User: How can an antibody hold a surface where small hydrophobic patches lie among acidic side chains? The site is a mostly helical face of YhbY, a ribosome assembly RNA-binding protein from Pseudomonadota.

Target: MSTLLTSAQTRFLRGQAHDLKAMLQVGGKGVTDALVAEIDLALEHHELIKVKVAAEDREARDAMISDLADRTGAALVQRIGHTAVLYRQSKDKRQIVLPRN

Starting antibody Fv: VH: EVQLVQSGAEVKKPGESLKISCKGSGYSFTSRLIGWVRQMPGKGLEWMGIIYPRRSYTRYSPSFQGQVTISADKSITTAYLQWSSLKASDTAMYYCARLPLPYRSQYWGQGTLVTVSS VL: DIVMTQTPLSSPVTLGQPASISCRSSQSIVNNSIGTYLSWLQQRPGQPPRLLIYDISKRASGVPDRFSGSGAGTDFTLKISRVEAEDVGVYYCMQASFFTLTFGGGTKVEIK

Predicted complex (target, then binder):
């Protein structure tokens, strides 16, 4: 993981994500290069995003979420059911100010 | 200031190759999409394809898949549109554009006129 | 792919009168923060296109308030409340998602 968060930072981002709508739905084709590019672009523009992941079972879903986070260098902020919240600081322009702790 | 500066007009013959360029400045080149758009004489705008330089990811319009190559050189902040063998029907104005993210701004190059005739 | 259909193809208008341009998509456009967008472009004679309206109804920087956009679902409208000489040109609706774009066929606005 290239993005590391403290417990306080994770809690802060969970609050910021509460009202977000899912940006993408990931289908049964798994983690494609197209999907990685879409998530990467969304992170650069929004920093904090919510994605919905559909998979055959929980183990497959968790593996896909982990793979997406790894390949984009994002932190996994939250996992609730079929949704995952991802965070990565934008290279172009920072938008979210994290607590120092 | 964000600018997209395209290479100059081209006069070519059928069968020749061509690579035209679009140099971006004033923004983080790798963090934004660059699209290529064709406008045939007297016609509307047609999307050709788009590149995300950060991931080196391209997507082509079905009408242009296999007809052109879109690429980028991040070290000189430049995107390219390339033909291996031009046809007379490739005569058109070609624009590069930073589209559609972020929401509030788009930046268009000045256009590159390509004329292909015997 | 999504098809964007514009009407009319040509809109000759008396100076100072309103103009209305319609754009219909072949599929519903869900305009939200996740990457599906509806925009309007203006192309003046001899110039590159420029952004006029983004996110269905929001004016780009420097665009006069006589331009307004509206719509939802598959039906979208650009209105010019009072056409001025500088408004002559071709107007395009544009649908965009992450890596795909589709343009309408264009509507020529001209002074009669």
């Amino acid at each position: 993981m290239s993005t590391l968060l403290t417990s306080a930072q994770t809690r802060f981002l969970r609050g910021q994500a509460h009202d977000l709508k899912a940006m993408l739905q990931v289908g049964g084709k798994g983690v494609t290069d197209a999907l990685v590019a879409e998530i990467d672009l969304a992170l650069e523009h929004h920093e904090l995003i919510k994605v919905k992941v559909a998979a055959e079972d929980r183990e497959a879903r968790d593996a896909m979420i982990s793979d997406l986070a790894d390949r984009t260098g994002a932190a996994l902020v939250q996992r609730i059911g079929h949704t995952a919240v991802l965070y990565r600081q934008s290279k172009d322009k920072r938008q979210i100010v994290l607590p120092r702790n | 200031e964000v600018q997209l500066v395209q290479s100059g007009a081209e006069v070519k013959k059928p069968g020749e190759s061509l690579k035209i360029s679009c140099k971006g400045s004033g923004y983080s080149f790798t963090s934004r999409l660059i699209g290529w758009v064709r406008q045939m004489p007297g016609k509307g705008l047609e999307w050709m394809g788009i590149i995300y330089p950060r991931r080196s990811y391209t997507r082509y319009s079905p009408s242009f898949q296999g007809q052109v190559t879109i690429s980028a050189d991040k070290s000189i902040t430049t995107a390219y549109l390339q033909w291996s063998s031009l046809k007379a029907s490739d005569t058109a104005m070609y624009y590069c554009a930073r589209l559609p993210l972020p929401y509030r701004s788009q930046y268009w190059g000045q256009g590159t006129l390509v004329t292909v005739s015997s | 792919d999504i098809v964007m259909t514009q009407t009319p193809l040509s809109s000759p208008v008396t100076l100072g009168q309103p103009a209305s341009i319609s754009c219909r998509s072949s599929q519903s456009i869900v305009n939200n923060s996740i990457g599906t967008y509806l925009s309007w472009l203006q192309q003046r004679p001899g110039q590159p296109p420029r952004l006029l309206i983004y996110d269905i109804s929001k004016r780009a920087s420097g665009v006069p308030d006589r331009f307004s956009g509206s719509g939802a679902g598959t039906d979208f409208t650009l209105k010019i409340s009072r056409v001025e000489a500088e408004d002559v040109g071709v107007y395009y609706c544009m649908q965009a998602s992450f890596f795909t774009l589709t343009f309408g066929g264009g509507t020529k606005v001209e002074i009669k």

Reply: It has to cover nonpolar atoms while leaving charged groups either water or a polar partner. Every structure and effect on binding described here comes from computation, not measurement. Binder residues carry H: for heavy or L: for light, numbered sequentially along each chain; target residues have no prefix.

In the starting model, L:Phe98, L:Phe99 and H:Leu33 gather around Leu41. H:Tyr52, H:Arg54 and H:Arg55 engage Asp40, while H:Arg32 pairs with Asp92 in a target loop.

User: With that as the current lead, what does L:Gly35 to Phe do?

Reply: The replacement is predicted to be harmless, with no clear benefit. Glycine has no steady target contact, and the new ring in light CDR1 reaches Leu24, but the lead stays unchanged.

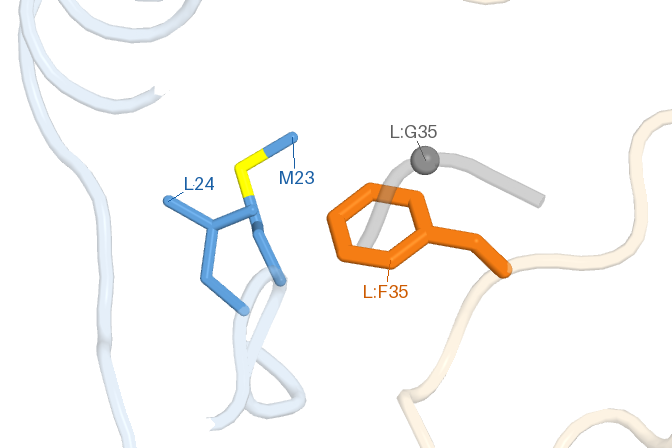
L:Gly35 to Phe near Met23 and Leu24, with the old binder overlaid on the new pose; close-ups show old side chains gray, new ones orange and target residues blue. In every panel, a dashed line is a polar contact in that particular model; only those that persist from model to model count as bonds in the text.

User: And H:Pro102 to Thr?

Reply: A large predicted loss. This heavy CDR3 proline rests against His45, and with threonine the binder cannot be placed reliably. The ring may supply both a contact surface and a restraint on loop shape.

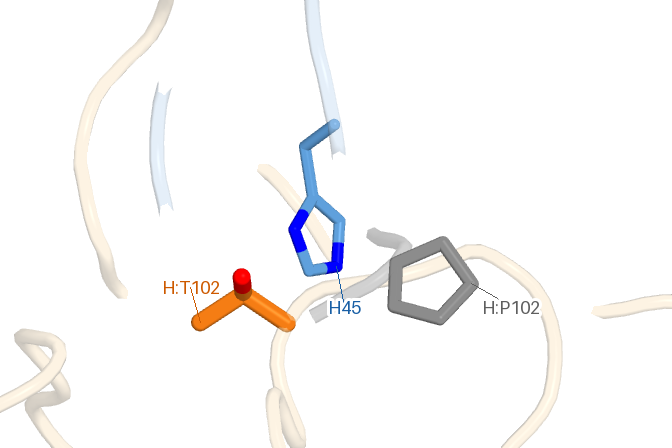
H:Pro102 to Thr beside His45, overlaid on the lead's pose.

User: How does H:Arg55 to Leu fare?

Reply: The modelled interface holds level, so the lead stands. In heavy CDR2, arginine lies against Ala37 and forms a salt bridge with Asp40. Leucine gives up the charge pair but touches both residues and Val36. Hydrogen bonds also appear from H:Ser31 to Glu44 and from H:Arg54 to the Thr72 backbone, perhaps compensating.

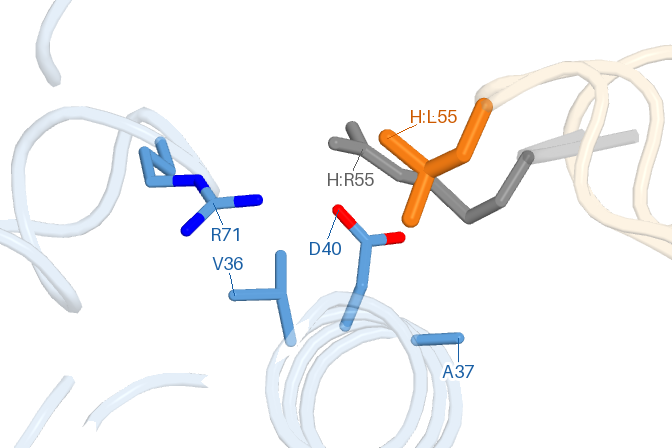
H:Arg55 to Leu with Val36, Ala37, Asp40 and Arg71.

User: What about H:Arg32 to Leu together with H:Tyr57 to Asn?

Reply: This candidate is expected to be a much weaker binder. It removes the arginine that pairs with Asp92 and the ring that covers Ala34 and Ala37. No dependable complex emerges, and the blame cannot be divided between the replacements.

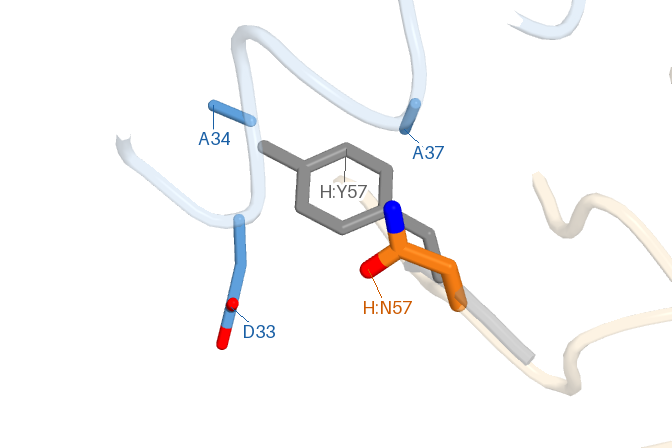
H:Tyr57 to Asn near Asp33, Ala34 and Ala37, overlaid on the lead's pose.

User: What if the replacement is H:Arg55 to Asn?

Reply: The modelled interface deteriorates sharply, leaving the binding geometry uncertain. Since leucine is tolerated, loss of charge alone is an unlikely explanation. Arginine and leucine both offer aliphatic carbon to Ala37 and Asp40, which short, polar asparagine probably cannot match.

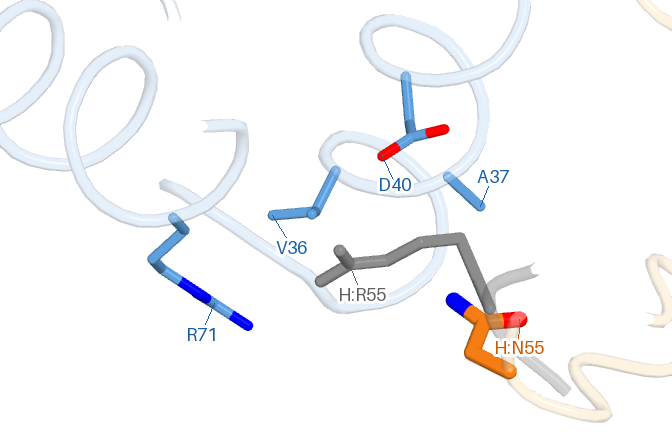
H:Arg55 to Asn near Val36, Ala37 and Asp40, overlaid on the lead's pose.

User: And L:Ser33 to Asp?

Reply: It is predicted to be very harmful. Serine only grazes Met23 and His46, and the candidate has no trustworthy placement, so contacts do not explain the size of the loss. Added negative charge near an acidic target is one possible cause.

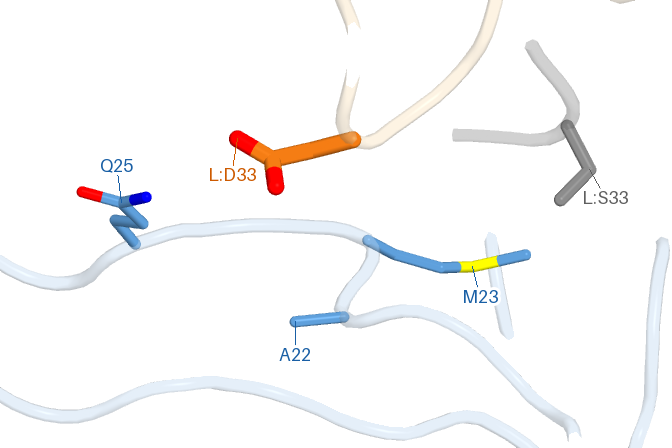
L:Ser33 to Asp near Ala22, Met23 and Gln25, overlaid on the lead's pose.

User: What happens when H:Arg55 to Leu and L:Gly35 to Phe are combined?

Reply: The modelled interface improves, and this candidate becomes the current lead. H:Leu55 again trades the salt bridge for packing across Val36, Ala37 and Asp40. L:Phe35 now covers Glu38, Leu41 and Ala42, where glycine offers nothing steady. H:Arg54 gains a hydrogen bond to the Thr72 backbone, while L:Phe99 leaves Leu41. Neither replacement helps alone, so the benefit appears to need both.

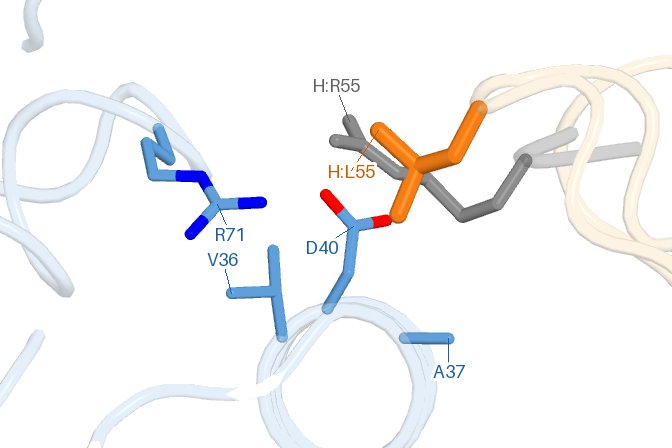
H:Arg55 to Leu in the combined candidate, with Val36, Ala37, Asp40 and Arg71.

User: From that lead, what does L:Phe35 to Trp do?

Reply: Predicted binding is about the same, and phenylalanine stays. The larger ring meets Met23 instead of Glu38, Leu41 and Ala42, while L:Phe99 returns to Leu41. These aromatics seem able to share out the surface in more than one way.

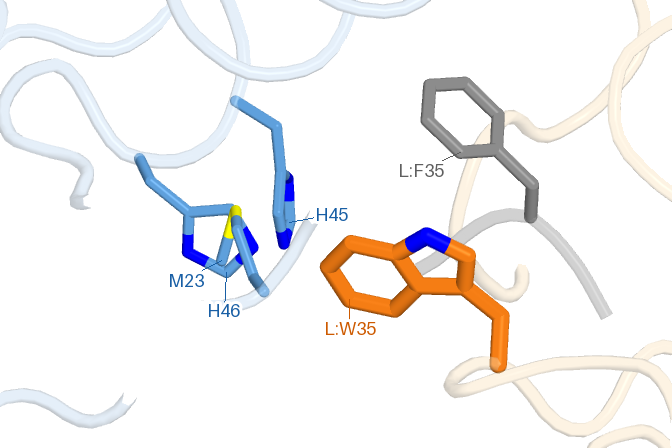
L:Phe35 to Trp near Met23, His45 and His46, with the old binder overlaid on the new pose.

User: And next door, L:Ile34 to His?

Reply: That brings a predicted loss. Isoleucine fits against Ala42, His45 and His46, whereas histidine finds no lasting contact. L:Phe98 also loses Glu38. A new hydrogen bond from L:Asn32 to Glu38 and the return of L:Phe99 to Leu41 apparently fail to make up for the missing packing.

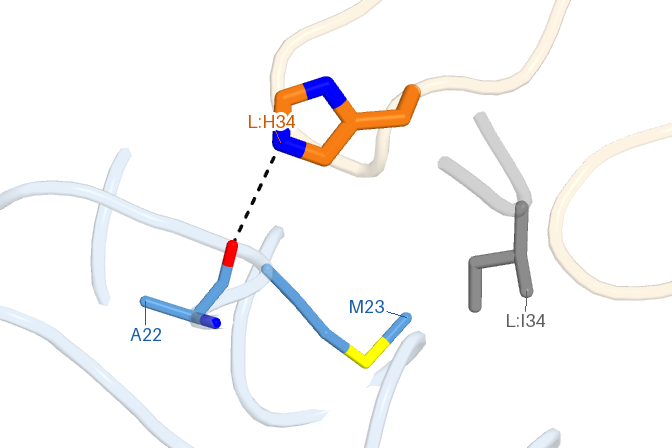
L:Ile34 to His near Ala22 and Met23, with the old binder overlaid on the new pose.

User: How about H:Tyr52 to Ile with L:Phe99 to Ala?

Reply: A far weaker binder is expected. In the lead, the tyrosine hydrogen-bonds to Asp40 and leans on Leu41, while the phenylalanine covers Ala37 and Glu38. Without both rings, no convincing complex forms in the model, though either replacement could be responsible.

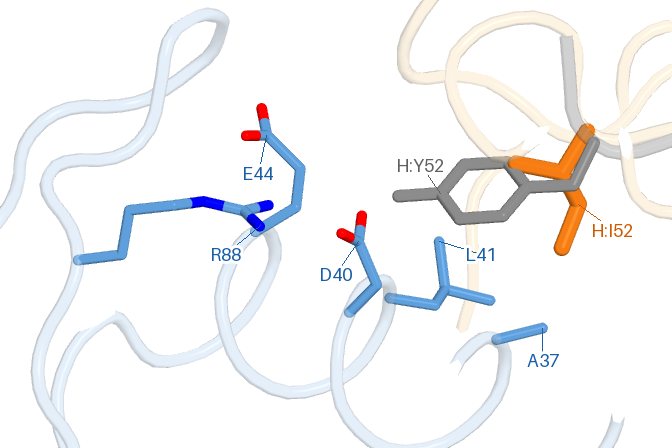
H:Tyr52 to Ile near Ala37, Asp40, Leu41 and Glu44, overlaid on the lead's pose.

User: And H:Tyr52 to Phe with H:Tyr57 to Arg?

Reply: The predicted loss is large, and the binder's position is unresolved. Phenylalanine lacks the hydroxyl that bonds to Asp40, and arginine puts a flexible, charged chain where a ring lies over Asp33, Ala34 and Ala37. Both are plausible costs, but neither is isolated.

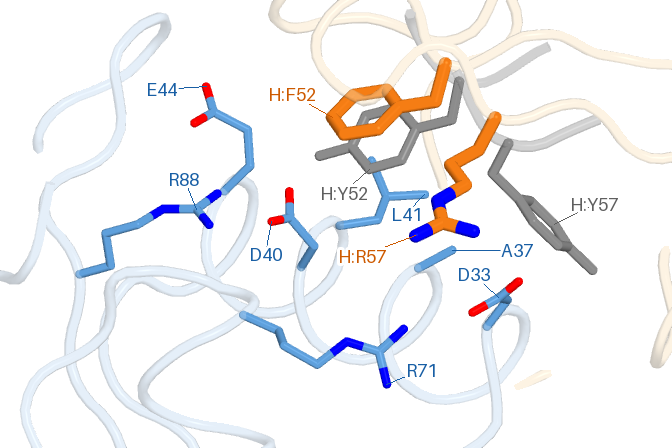
H:Tyr52 to Phe and H:Tyr57 to Arg near Asp33, Ala37, Asp40 and Leu41, overlaid on the lead's pose.

User: What comes of L:Phe98 to Tyr plus L:Phe99 to Tyr?

Reply: The modelled interface deteriorates greatly. Both light CDR3 rings still touch Glu38, but L:Tyr98 loses Leu24 and L:Tyr99 loses Ala37, although it hydrogen-bonds to the Ala34 backbone. Taking hydroxyls out of water may cost more here than that bond repays.

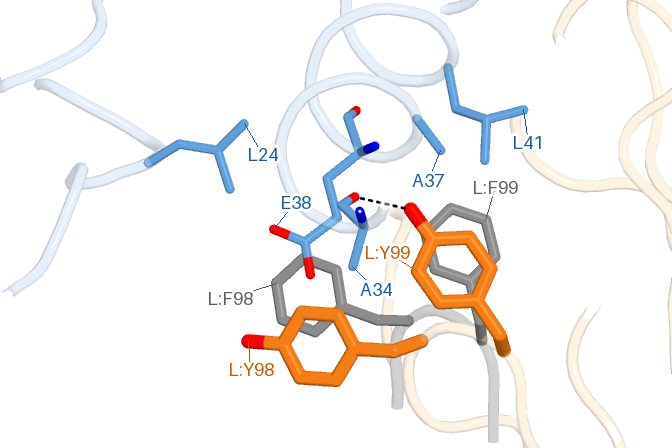
L:Phe98 to Tyr and L:Phe99 to Tyr with Leu24, Ala34, Ala37, Glu38 and Leu41.

User: What does H:Leu33 to Glu do?

Reply: It is predicted to be harmless, but is not carried forward. Glutamate touches Leu41 as leucine does, presumably through its methylene groups. Elsewhere, contacts are exchanged: L:Ile34 gains Met23 and loses His45, L:Phe99 regains Leu41, and the heavy chain lets go of Thr72 and Asp33.

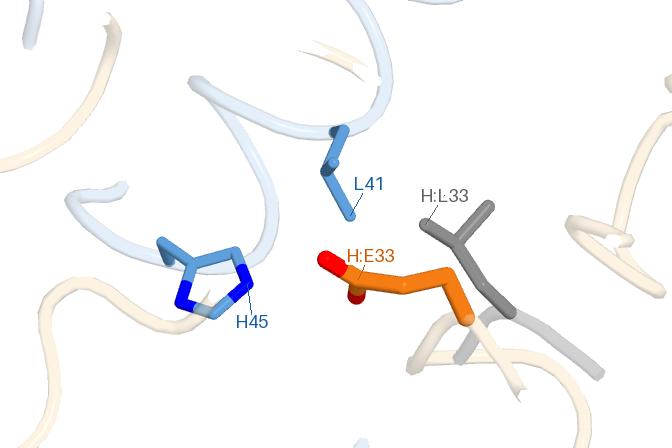
H:Leu33 to Glu beside Leu41 and His45.

User: And H:Ser28 to Ile with L:Ile34 to Pro?

Reply: There is no clear predicted change, so the lead remains. H:Ile28 trades a backbone hydrogen bond with Asp92 for packing, and H:Ser31 engages Glu44 and Asp92. L:Pro34 meets Met23 instead of Ala42, His45 and His46, while L:Phe35 picks up His46. The isoleucine contacts at L:34 thus seem dispensable when others compensate.

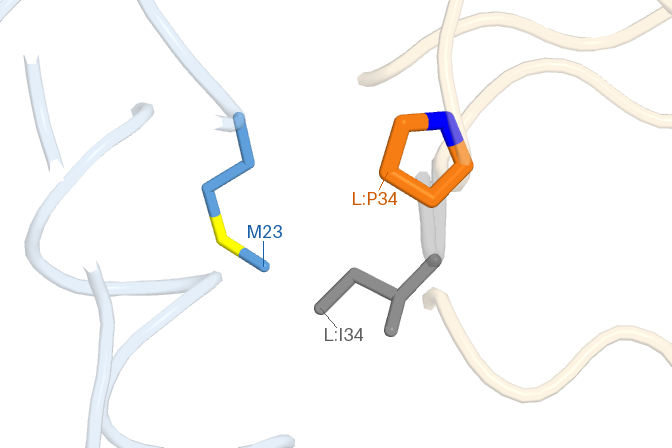
L:Ile34 to Pro beside Met23, with the old binder overlaid on the new pose.

User: How does H:Arg32 to Tyr fare alongside H:Pro100 to Arg?

Reply: This candidate is expected to bind about as well as the lead, which stays. Tyrosine replaces the Asp92 salt bridge with a hydrogen bond and touches His45. H:Arg100 also reaches His45, where proline has no steady contact. L:Ile34 loses that histidine and H:Arg54 loses Thr72, so gains and losses may cancel.

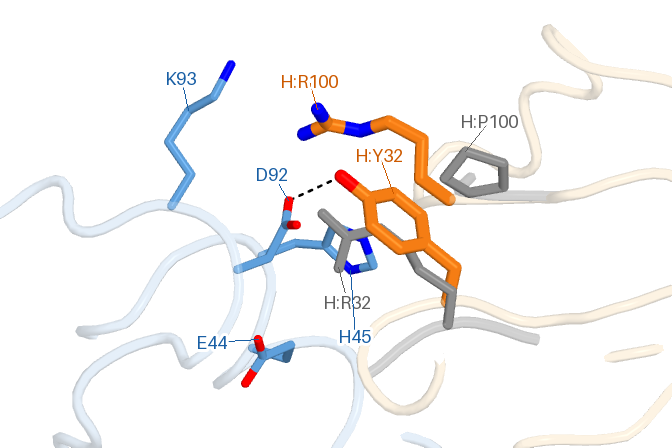
H:Arg32 to Tyr and H:Pro100 to Arg with Glu44, His45, Asp92 and Lys93.

User: What about H:Ser105 to Glu?

Reply: It is predicted to be helpful and joins the current lead. Serine in this heavy CDR3 position makes no regular contact, whereas the longer, charged glutamate forms a salt bridge with Lys93. L:Phe99 also regains Leu41. Even on an acidic site, a carboxylate can apparently pay when it faces a basic residue.

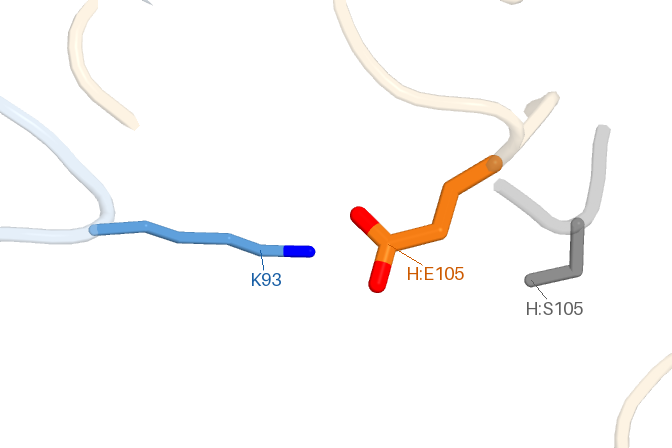
H:Ser105 to Glu beside Lys93.

User: On that background, what of H:Ser28 to Ile with L:Asn32 to Asp?

Reply: The modelled interface is about as good as before, and neither replacement is kept. Isoleucine settles against Lys91 and Asp92, which serine only brushes. Neither residue at L:32 holds a target contact. H:Ser31 switches its hydrogen bond from Asp92 to Glu44, and H:Tyr103 loses its own to Glu44, possibly offsetting the added packing.

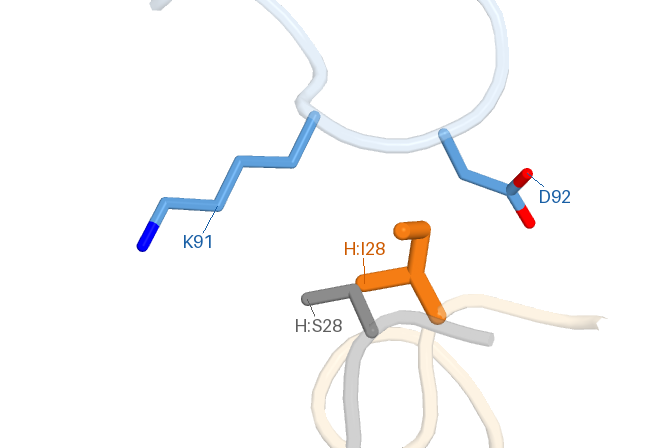
H:Ser28 to Ile beside Lys91 and Asp92.

User: And H:Ser28 to Ile with H:Arg32 to Tyr?

Reply: A predicted gain, making this the current lead. In heavy CDR1, isoleucine turns a glancing contact into packing against Lys91 and Asp92, while tyrosine lies against Asp92 with a hydrogen bond in place of the salt bridge. H:Tyr103 gains a hydrogen bond to His45, which L:Phe35 now touches, and H:Ser31 shifts its bond from Asp92 to Glu44. Contacts with Thr72 and Val36 drop away. Neither replacement appears alone, so the credit belongs to the pair.

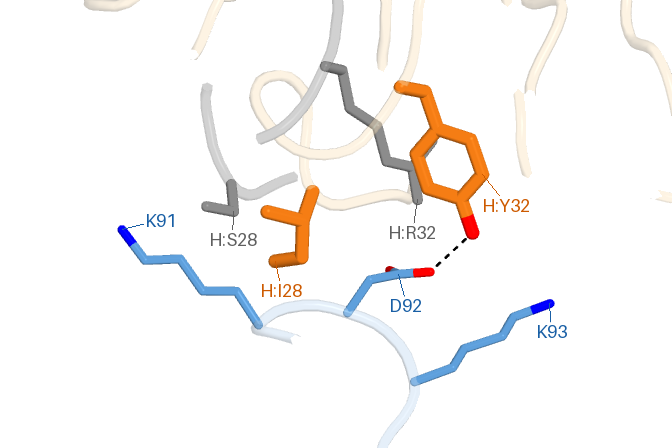
H:Ser28 to Ile and H:Arg32 to Tyr with Lys91, Asp92 and Lys93.

User: Which candidate ranks best overall?

Reply: This last lead, which is expected to be a much stronger binder than the start and has a confidently modelled interface. It carries H:Ser28 to Ile, H:Arg32 to Tyr, H:Arg55 to Leu, H:Ser105 to Glu and L:Gly35 to Phe.

Its sequence: VH: EVQLVQSGAEVKKPGESLKISCKGSGYIFTSYLIGWVRQMPGKGLEWMGIIYPRLSYTRYSPSFQGQVTISADKSITTAYLQWSSLKASDTAMYYCARLPLPYREQYWGQGTLVTVSS VL: DIVMTQTPLSSPVTLGQPASISCRSSQSIVNNSIFTYLSWLQQRPGQPPRLLIYDISKRASGVPDRFSGSGAGTDFTLKISRVEAEDVGVYYCMQASFFTLTFGGGTKVEIK

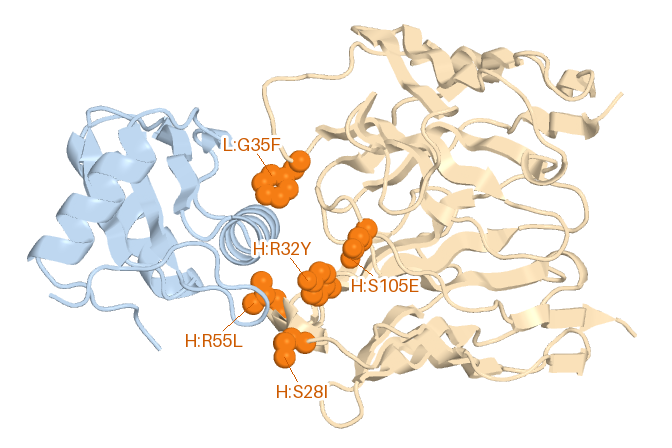
The whole final complex, with the target pale blue, the binder pale orange and side chains that differ from the start as orange spheres.

User: So what does this target want from a binder?

Reply: The predictions favor nonpolar and aromatic cover along the helix from Ala34 to His46. H:Tyr57 and H:Leu55 lie around Ala37, L:Phe98 and L:Phe99 span Leu24, Glu38 and Leu41, and H:Pro102, L:Ile34 and L:Phe35 cover the histidine end. There is some latitude: L:35 accepts tryptophan, H:33 accepts glutamate, and H:55 accepts arginine in the starting background.

They also favor hydrogen-bond donors facing the acids: H:Tyr52 and H:Arg54 at Asp40, H:Ser31 at Glu44, and H:Tyr32, accompanied by nonpolar H:Ile28, at Asp92. Glutamate is preferred at H:105, although its Lys93 salt bridge is not among the final model's steady contacts.

The single replacements to avoid are threonine at H:102, asparagine at H:55, aspartate at L:33 and histidine at L:34. Changes to H:Tyr52, H:Tyr57 or the light CDR3 phenylalanines also look risky, though that evidence comes only from pairs. Overall, the predictions favor keeping the helix closely covered while giving the surrounding charges suitable polar partners.